# Reading a minibinder's interface with AlpA

A tyrosine sits on a helix of the prophage CP4-57 regulatory protein AlpA, from Vibrionaceae, offering both an aromatic face and a hydroxyl that can hydrogen bond. Flanked by lysines, it formed part of the site for an 88-residue minibinder.

Target sequence: MFLSSPQSSLLRSAQAASVLGVSKATLYKHIQMGILPASIKMGPGSVAWLESELDAVISARIAGYSESDIKELVSQITAQRKLSFKEAK

Starting binder: SRRIREIFTRALEQLISENTSEVSPAMARELRRILQEALERHGGDVRAIMREVEREARKAGFPESVVIIAAAAVAMAEWDLIEEGLLN

The two are predicted to dock like this:
């Protein structure tokens, strides 16, 4: 019934905001607060959000994690982007 | 350009309108002035605009929550510029 495609779902800002249930303005505010992962640069003039990363934050919120725990999760998500690159060479 | 200024202005107004508990009318007036000066000085150089907006808001003594709101407006404007083909 539920389909999850963490490897394939790249979202534009409106889609990212919709998945999170917030306005676009709130999406960017939460990114600046460090409680949502920043966009990924996809190329010149192009950015996107990875749905699996947003889902991880949503799941943490549902589980009742504090704001500081969410900031740490977002930091780990961002760090994982860089670590995955290094391990792939 | 006029379109670039419109996009930044719209973004700031949207952030202000959603955050009236944090941004007083006096703060909003000052944030508008700061943004207009940053746009005049830097044009469409989004990184320079962001740095100046954050610096000037802090210099004005605004709480970090308000600085974050202003930065979010610049970030949203950046995306809107990309979608309109005005930024690479």
């Amino acid at each position: 019934m539920f389909l999850s495609s963490p490897q394939s779902s790249l979202l534009r800002s409106a889609q990212a905001a919709s998945v999170l249930g917030v306005s676009k303005a709130t999406l960017y505010k939460h990114i600046q607060m460090g409680i949502l992962p920043a966009s990924i640069k996809m190329g010149p003039g192009s950015v996107a959000w990875l749905e699996s990363e947003l889902d991880a934050v949503i799941s943490a919120r549902i589980a009742g994690y504090s704001e500081s725990d969410i900031k740490e999760l977002v930091s780990q998500i961002t760090a994982q982007r860089k670590l995955s690159f290094k391990e792939a060479k | 350009s006029r379109r670039i200024r419109e996009i930044f202005t719209r973004a700031l107004e949207q952030l202000i309108s959603e955050n009236t508990s944090e941004v007083s009318p006096a703060m909003a007036r000052e944030l508008r002035r700061i943004l207009q000066e940053a746009l005049e000085r830097h044009g469409g150089d989004v990184r320079a605009i962001m740095r100046e907006v954050e610096r000037e808001a802090r210099k004005a003594g605004f709480p970090e929550s308000v600085v974050i709101i202003a930065a979010a407006a610049v970030a949203m404007a950046e995306w809107d510029l990309i979608e309109e083909g005005l930024l690479n």

Every structure and every effect on binding described here was computed, not measured.

The binder approached that tyrosine, target Y28, and its neighbors mainly through helices 1 and 4. All mutations were in the binder, and each mutant was compared with the parent, the best design up to that point.

## 1. F62→L and W79→H

Loop residue F62 had no lasting target contact, while W79, on helix 4, lay against target Y28 and V47. The pair was predicted to stabilize the complex and became the parent. H79 kept both contacts and added a hydrogen bond to Y28, while L62 stayed out of contact. A smaller, more polar ring may suit this spot, although neither mutation was tested alone.

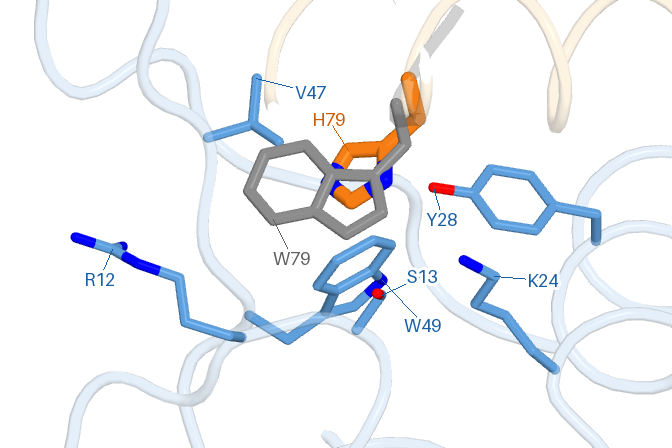
W79→H near target Y28 and V47, with the old side chain gray, the new one orange and target residues blue. Throughout, dashed lines are the polar contacts of just the one model drawn; some don't hold up in repeat predictions, and the text doesn't count them.

## 2. E18→Q and D80→E

E18, on helix 1, hydrogen bonded to target S23 and T26, and D80 formed a salt bridge with target K24. This mutant was predicted to destabilize the complex. E80 kept the bridge, but Q18 held only S23, and binder Q14 left target A25. A carboxylate can accept hydrogen bonds at both oxygens, so it may serve two hydroxyls better than an amide does.

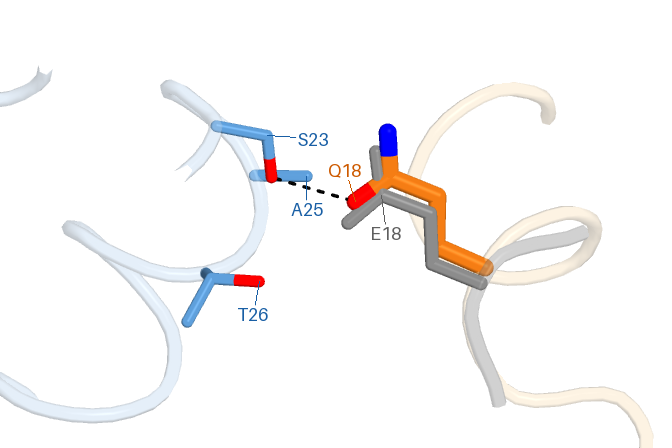
E18→Q beside target S23, A25 and T26.

## 3. H79→W and E83→N

H79 hydrogen bonded to target Y28 and touched V47; E83 only grazed target S13. A large destabilization was predicted. The restored tryptophan reached target R12 and S13, hydrogen bonding to the latter, but made no such bond to Y28, and N83 merely brushed R12. Losing that bond or the acidic charge may have outweighed the added contact.

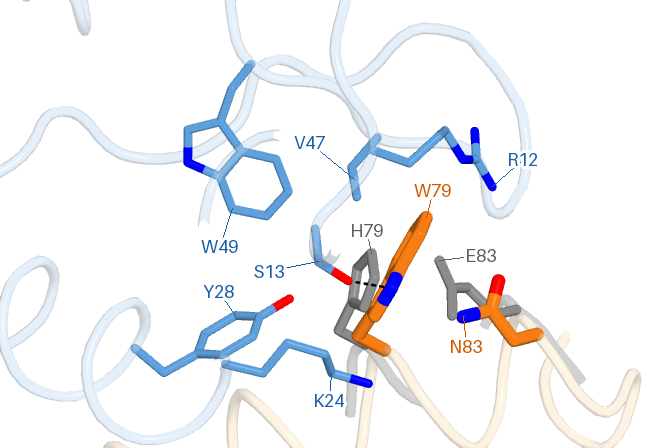
H79→W and E83→N among target R12, S13, Y28 and V47.

## 4. L15→A and E18→S

L15 rested on target A25, next to E18's bonds with target S23 and T26. Shortening both was predicted to destabilize the complex greatly. A15 and S18 made only glancing contacts, and binder Q14 also lost A25. Helix 1 probably needed longer side chains to reach this patch.

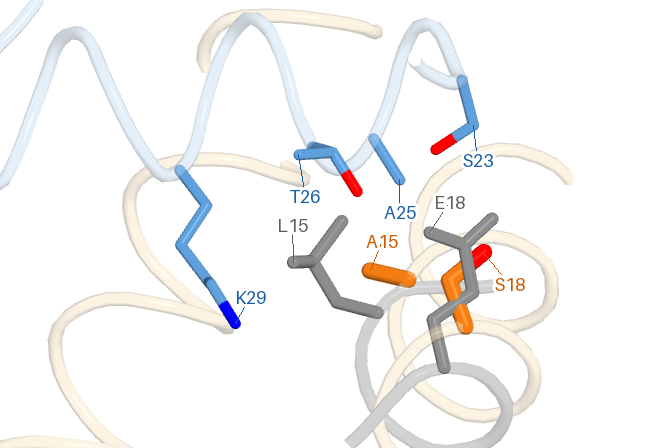
L15→A and E18→S facing target S23, A25 and T26.

## 5. N19→F and A72→Q

Loop residue N19 hydrogen bonded to target K29, and A72, on helix 4, nestled against target Y28 and K29. The prediction was a severely destabilized complex, and the binder could not be placed reliably. Plausibly, glutamine crowded a space suited to a methyl group, while phenylalanine could not replace the hydrogen bond.

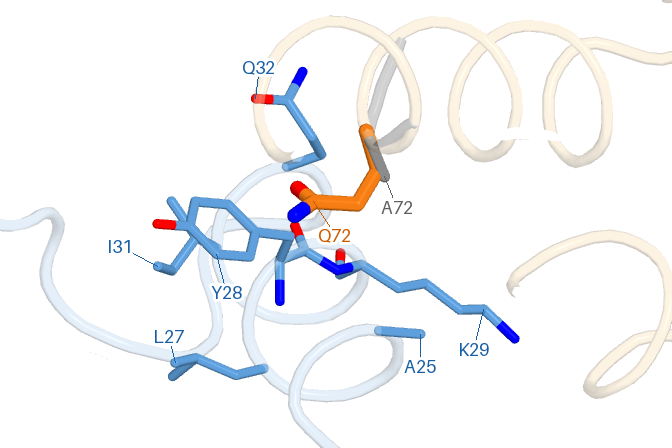
A72→Q overlaid on the parent's pose near target Y28, K29 and Q32.

## 6. N19→D, E22→W and E83→Q

N19 and E22 shared target K29, through a hydrogen bond and a salt bridge respectively, while E83 skimmed target S13. Together the mutations were predicted to destabilize the complex sharply. D19 formed its own salt bridge with K29, but W22 and Q83 found no steady partners. Binder I69 lost K29 as I68 gained target M33. These mixed shifts did not single out a cause.

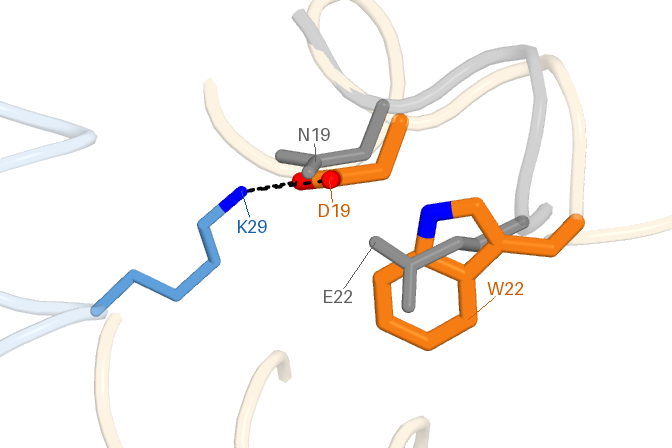
N19→D and E22→W around target K29.

## 7. L15→V, M76→V and E83→V

L15 covered target A25, M76 stretched across target K24, A25 and Y28, and E83 lightly touched target S13. The three valines were predicted to be strongly destabilizing. V15 scarcely reached A25, V76 retained only Y28, and V83 had no regular contact. Valine is short and branches close to the backbone, so it likely left gaps and suited the helices poorly.

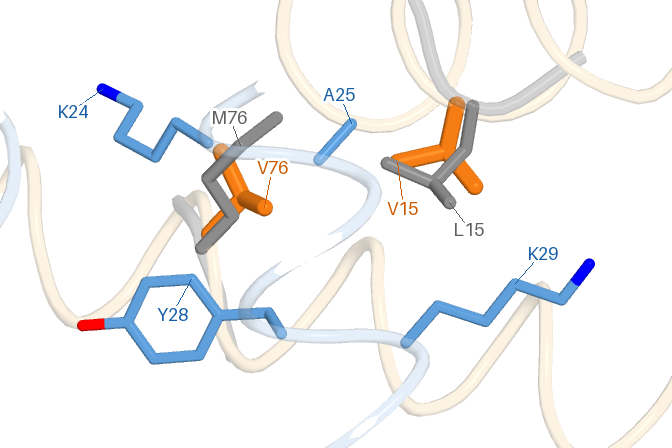
L15→V and M76→V opposite target K24, A25 and Y28.

## 8. A57→L and A75→S

A57, on helix 3, made no steady target contact, and A75 just grazed target Y28 and Q32. This mutant was predicted to stabilize the complex, so it became the parent. L57 and S75 had the same contacts as the residues they replaced, leaving the gain unexplained at those sites. Elsewhere in this parent, H79 also touched target W49, and E83 hydrogen bonded to target S13.

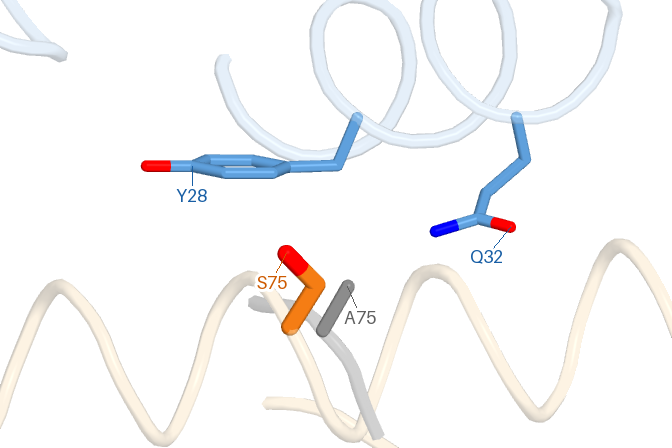
A75→S beside target Y28 and Q32.

## 9. Q14→R and A72→N

Q14 leaned on target A25, and A72 fitted against target Y28 and K29. Predicted stability fell steeply, and no dependable binding arrangement emerged. As with glutamine, an amide at 72 may have been too bulky. Arginine also brought positive charge toward a lysine-rich surface, so either mutation could have contributed.

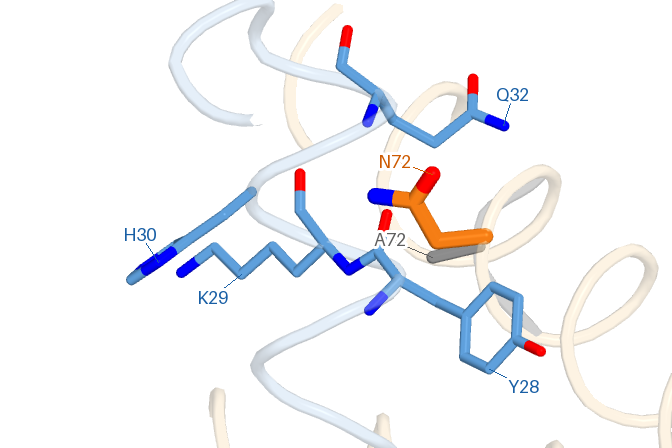
A72→N superimposed on the parent's pose near target Y28, K29 and Q32.

## 10. N19→V and N88→Q

N19 hydrogen bonded to target K29, while the terminal N88 brushed target P44 and G45. The pair was predicted to destabilize the complex substantially. V19 made only faint contact with K29, binder I69 lost that lysine, and Q88 still skimmed P44. The missing hydrogen bond was a plausible cost, though aspartate's polar contact had not been enough in mutant 6.

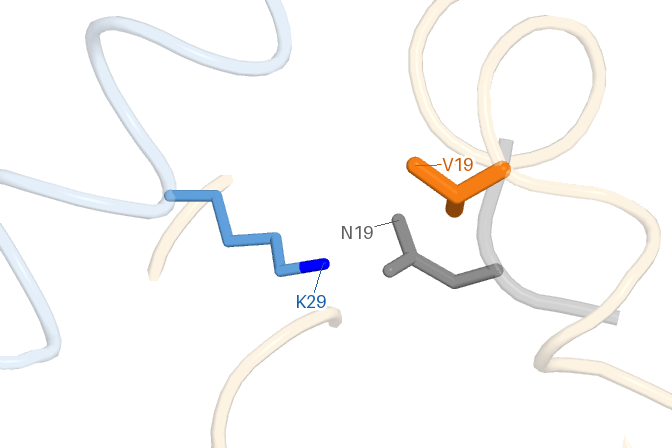
N19→V next to target K29.

## 11. H79→Q and E83→G

H79 touched target Y28, V47 and W49 and hydrogen bonded to Y28. E83 bonded to target S13, including its backbone. A major destabilization was predicted. Q79 kept contact with Y28 and V47 but lost the hydrogen bond and W49, while G83 had no steady partner. Both losses probably mattered, and glycine may also have loosened the helix.

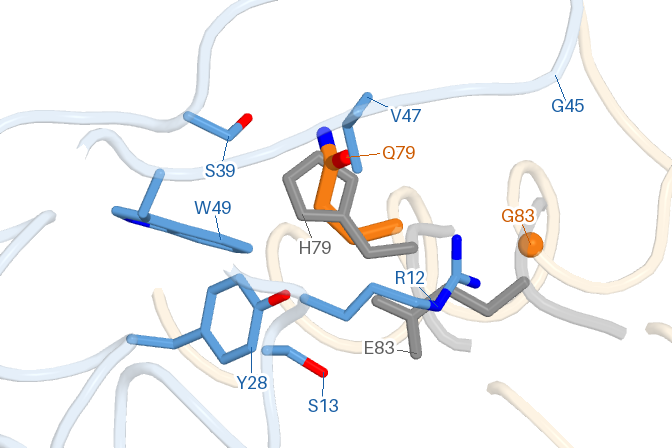
H79→Q and E83→G near target S13, Y28, V47 and W49.

## 12. H79→L and E83→Y

These mutations replaced the same hydrogen bonding partners of target Y28 and S13. They were predicted to destabilize the complex severely, leaving the binder's placement uncertain. Leucine's side chain cannot hydrogen bond, and tyrosine is bulky and uncharged, so this patch may need more than hydrophobic coverage.

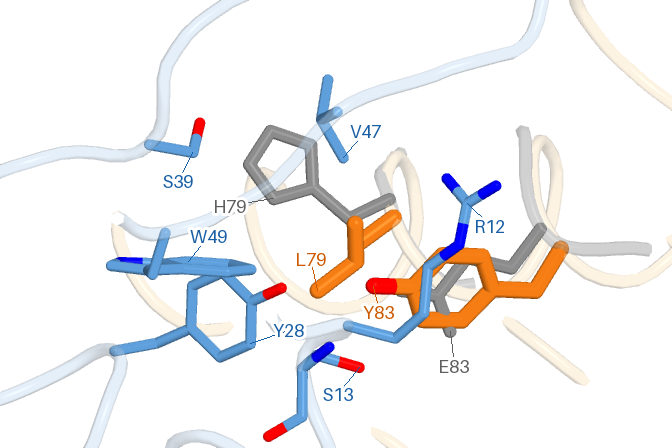
H79→L and E83→Y laid over the parent's pose near target S13, Y28 and V47.

## 13. I68→T, A72→E and E83→R

I68 lay against target Q32, A72 against target Y28 and K29, and E83 bonded to target S13. The computed complex was far less stable, with no trustworthy geometry. Glutamate might complement K29 in charge, but it was probably too large for position 72. The other two mutations prevented a firm attribution.

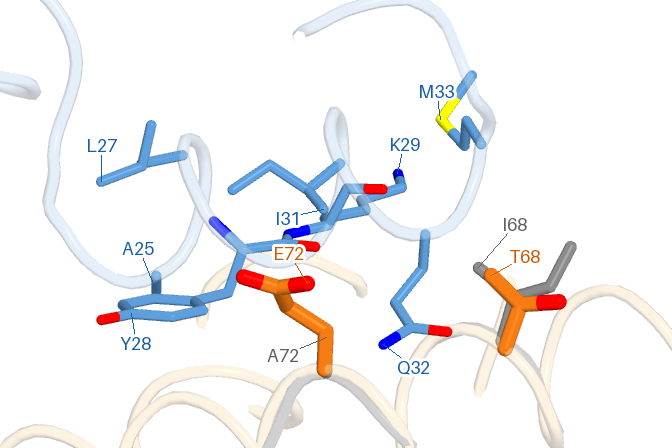
I68→T and A72→E overlaid on the parent's pose near target Y28, K29, Q32 and M33.

## 14. I82→E and E83→R

I82 contacted target G45 and S46, beside E83's bonds to target S13. Here the prediction was a drastic destabilization, and the docking was unresolved. Glutamate put charge into a nonpolar contact. Arginine, a hydrogen bond donor, was probably a poor substitute for an acceptor, particularly near the positive target R12.

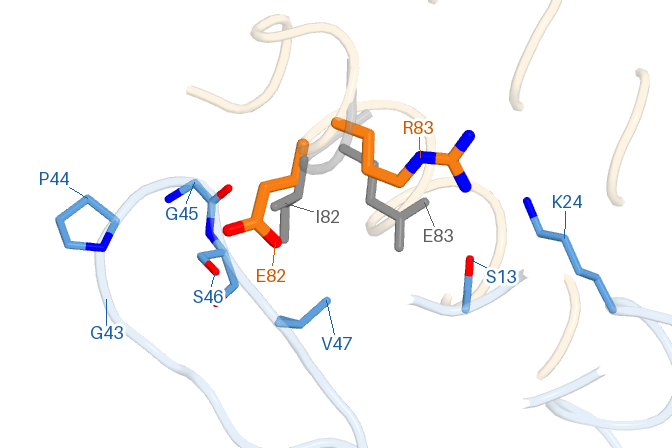
I82→E and E83→R placed on the parent's pose near target S13, G45, S46 and V47.

## 15. R10→E, E22→L and E52→S

R10 and E52 had no persistent target contacts, whereas E22 formed a salt bridge with target K29. The combination was predicted to stabilize the complex and was carried forward. L22 only grazed K29, and E10 and S52 stayed out of contact. H79 gained a hydrogen bond to target S39 and N88 settled against target P44, while binder I68 and I69 lost contacts. A small shift in seating may have helped; the salt bridge was dispensable in this combination.

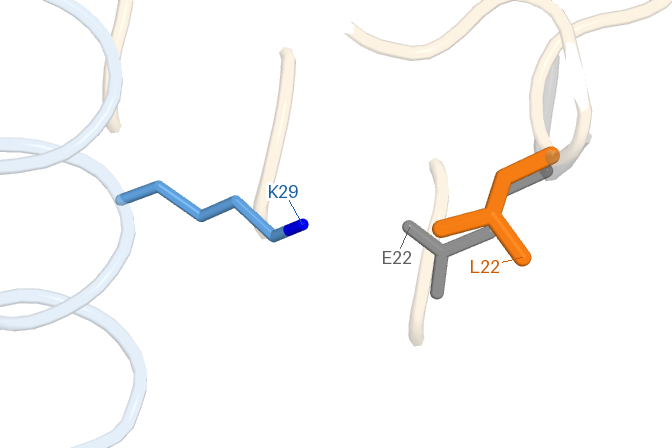
E22→L beside target K29.

## 16. S75→I and E83→R

S75 lightly touched target Y28 and Q32, and E83 still bonded to target S13. This mutant was predicted to be heavily destabilizing and yielded no reliable arrangement. Isoleucine may have crowded Y28, but every mutant carrying R83 lost its defined placement, making the charge reversal a likely contributor.

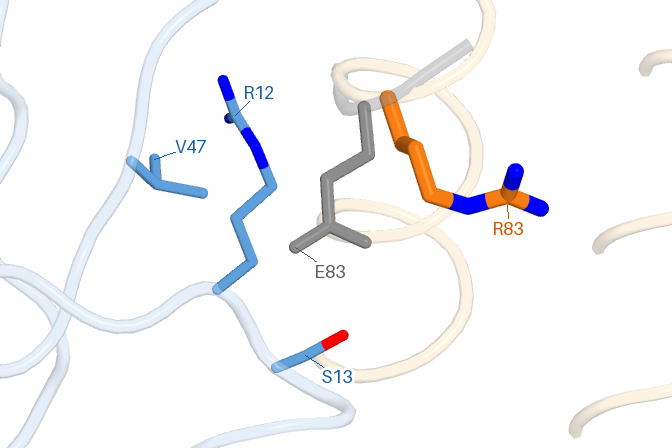
E83→R superimposed on the parent's pose near target R12, S13 and V47.

## 17. A72→G and E83→D

A72 sat against target Y28 and K29, while E83 held target S13. Trimming one carbon from each was predicted to destabilize the complex, though less than the other mutants at these positions. G72 only skimmed Y28 and target Q32. D83 traded S13 for a salt bridge with target R12, and binder I82 lost target S46 and V47. Staying small at 72 and acidic at 83 may have limited the damage.

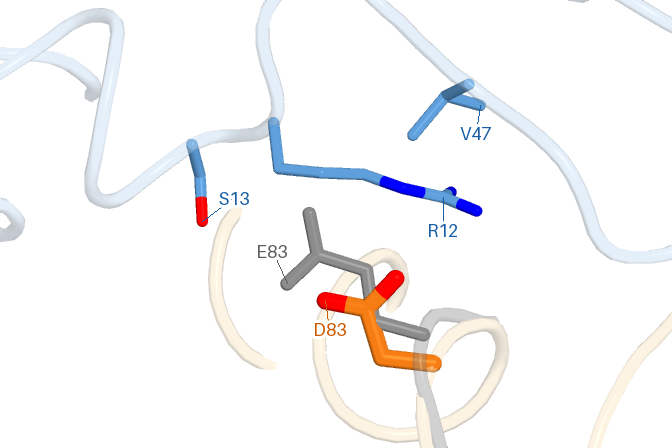
E83→D near target R12, S13 and V47.

## What AlpA wants from a binder

The best design was mutant 15, combining R10→E, E22→L, E52→S, A57→L, F62→L, A75→S and W79→H. Its complex was confidently modelled and predicted to be far more stable than the starting one.

Final binder: SRRIREIFTEALEQLISENTSLVSPAMARELRRILQEALERHGGDVRAIMRSVERELRKAGLPESVVIIAAAAVSMAEHDLIEEGLLN

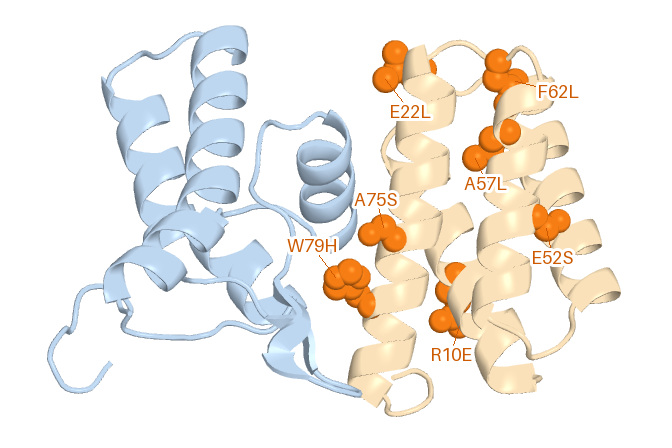
The final complex, with the target pale blue, the binder pale orange and side chains that differ from the start as orange spheres.

Because mutations always came in groups, preferences at single positions remained inferences. On helix 4, the predictions favored a small alanine at 72 against target Y28 and K29, and a long methionine at 76 across target K24, A25 and Y28. Histidine at 79 supplied a compact polar ring among target Y28, V47 and W49, finally hydrogen bonding to target S39. Binder D80 paired with target K24, I82 covered target G45 to V47, and glutamate at 83 reached target S13.

On helix 1 and the following loop, the predictions favored Q14 and L15 against target A25, glutamate at 18 for target S23 and T26, and asparagine at 19 for target K29. They argued against enlarging binder position 72, shortening 15, 18 or 76, and removing or reversing the negative charge at 83.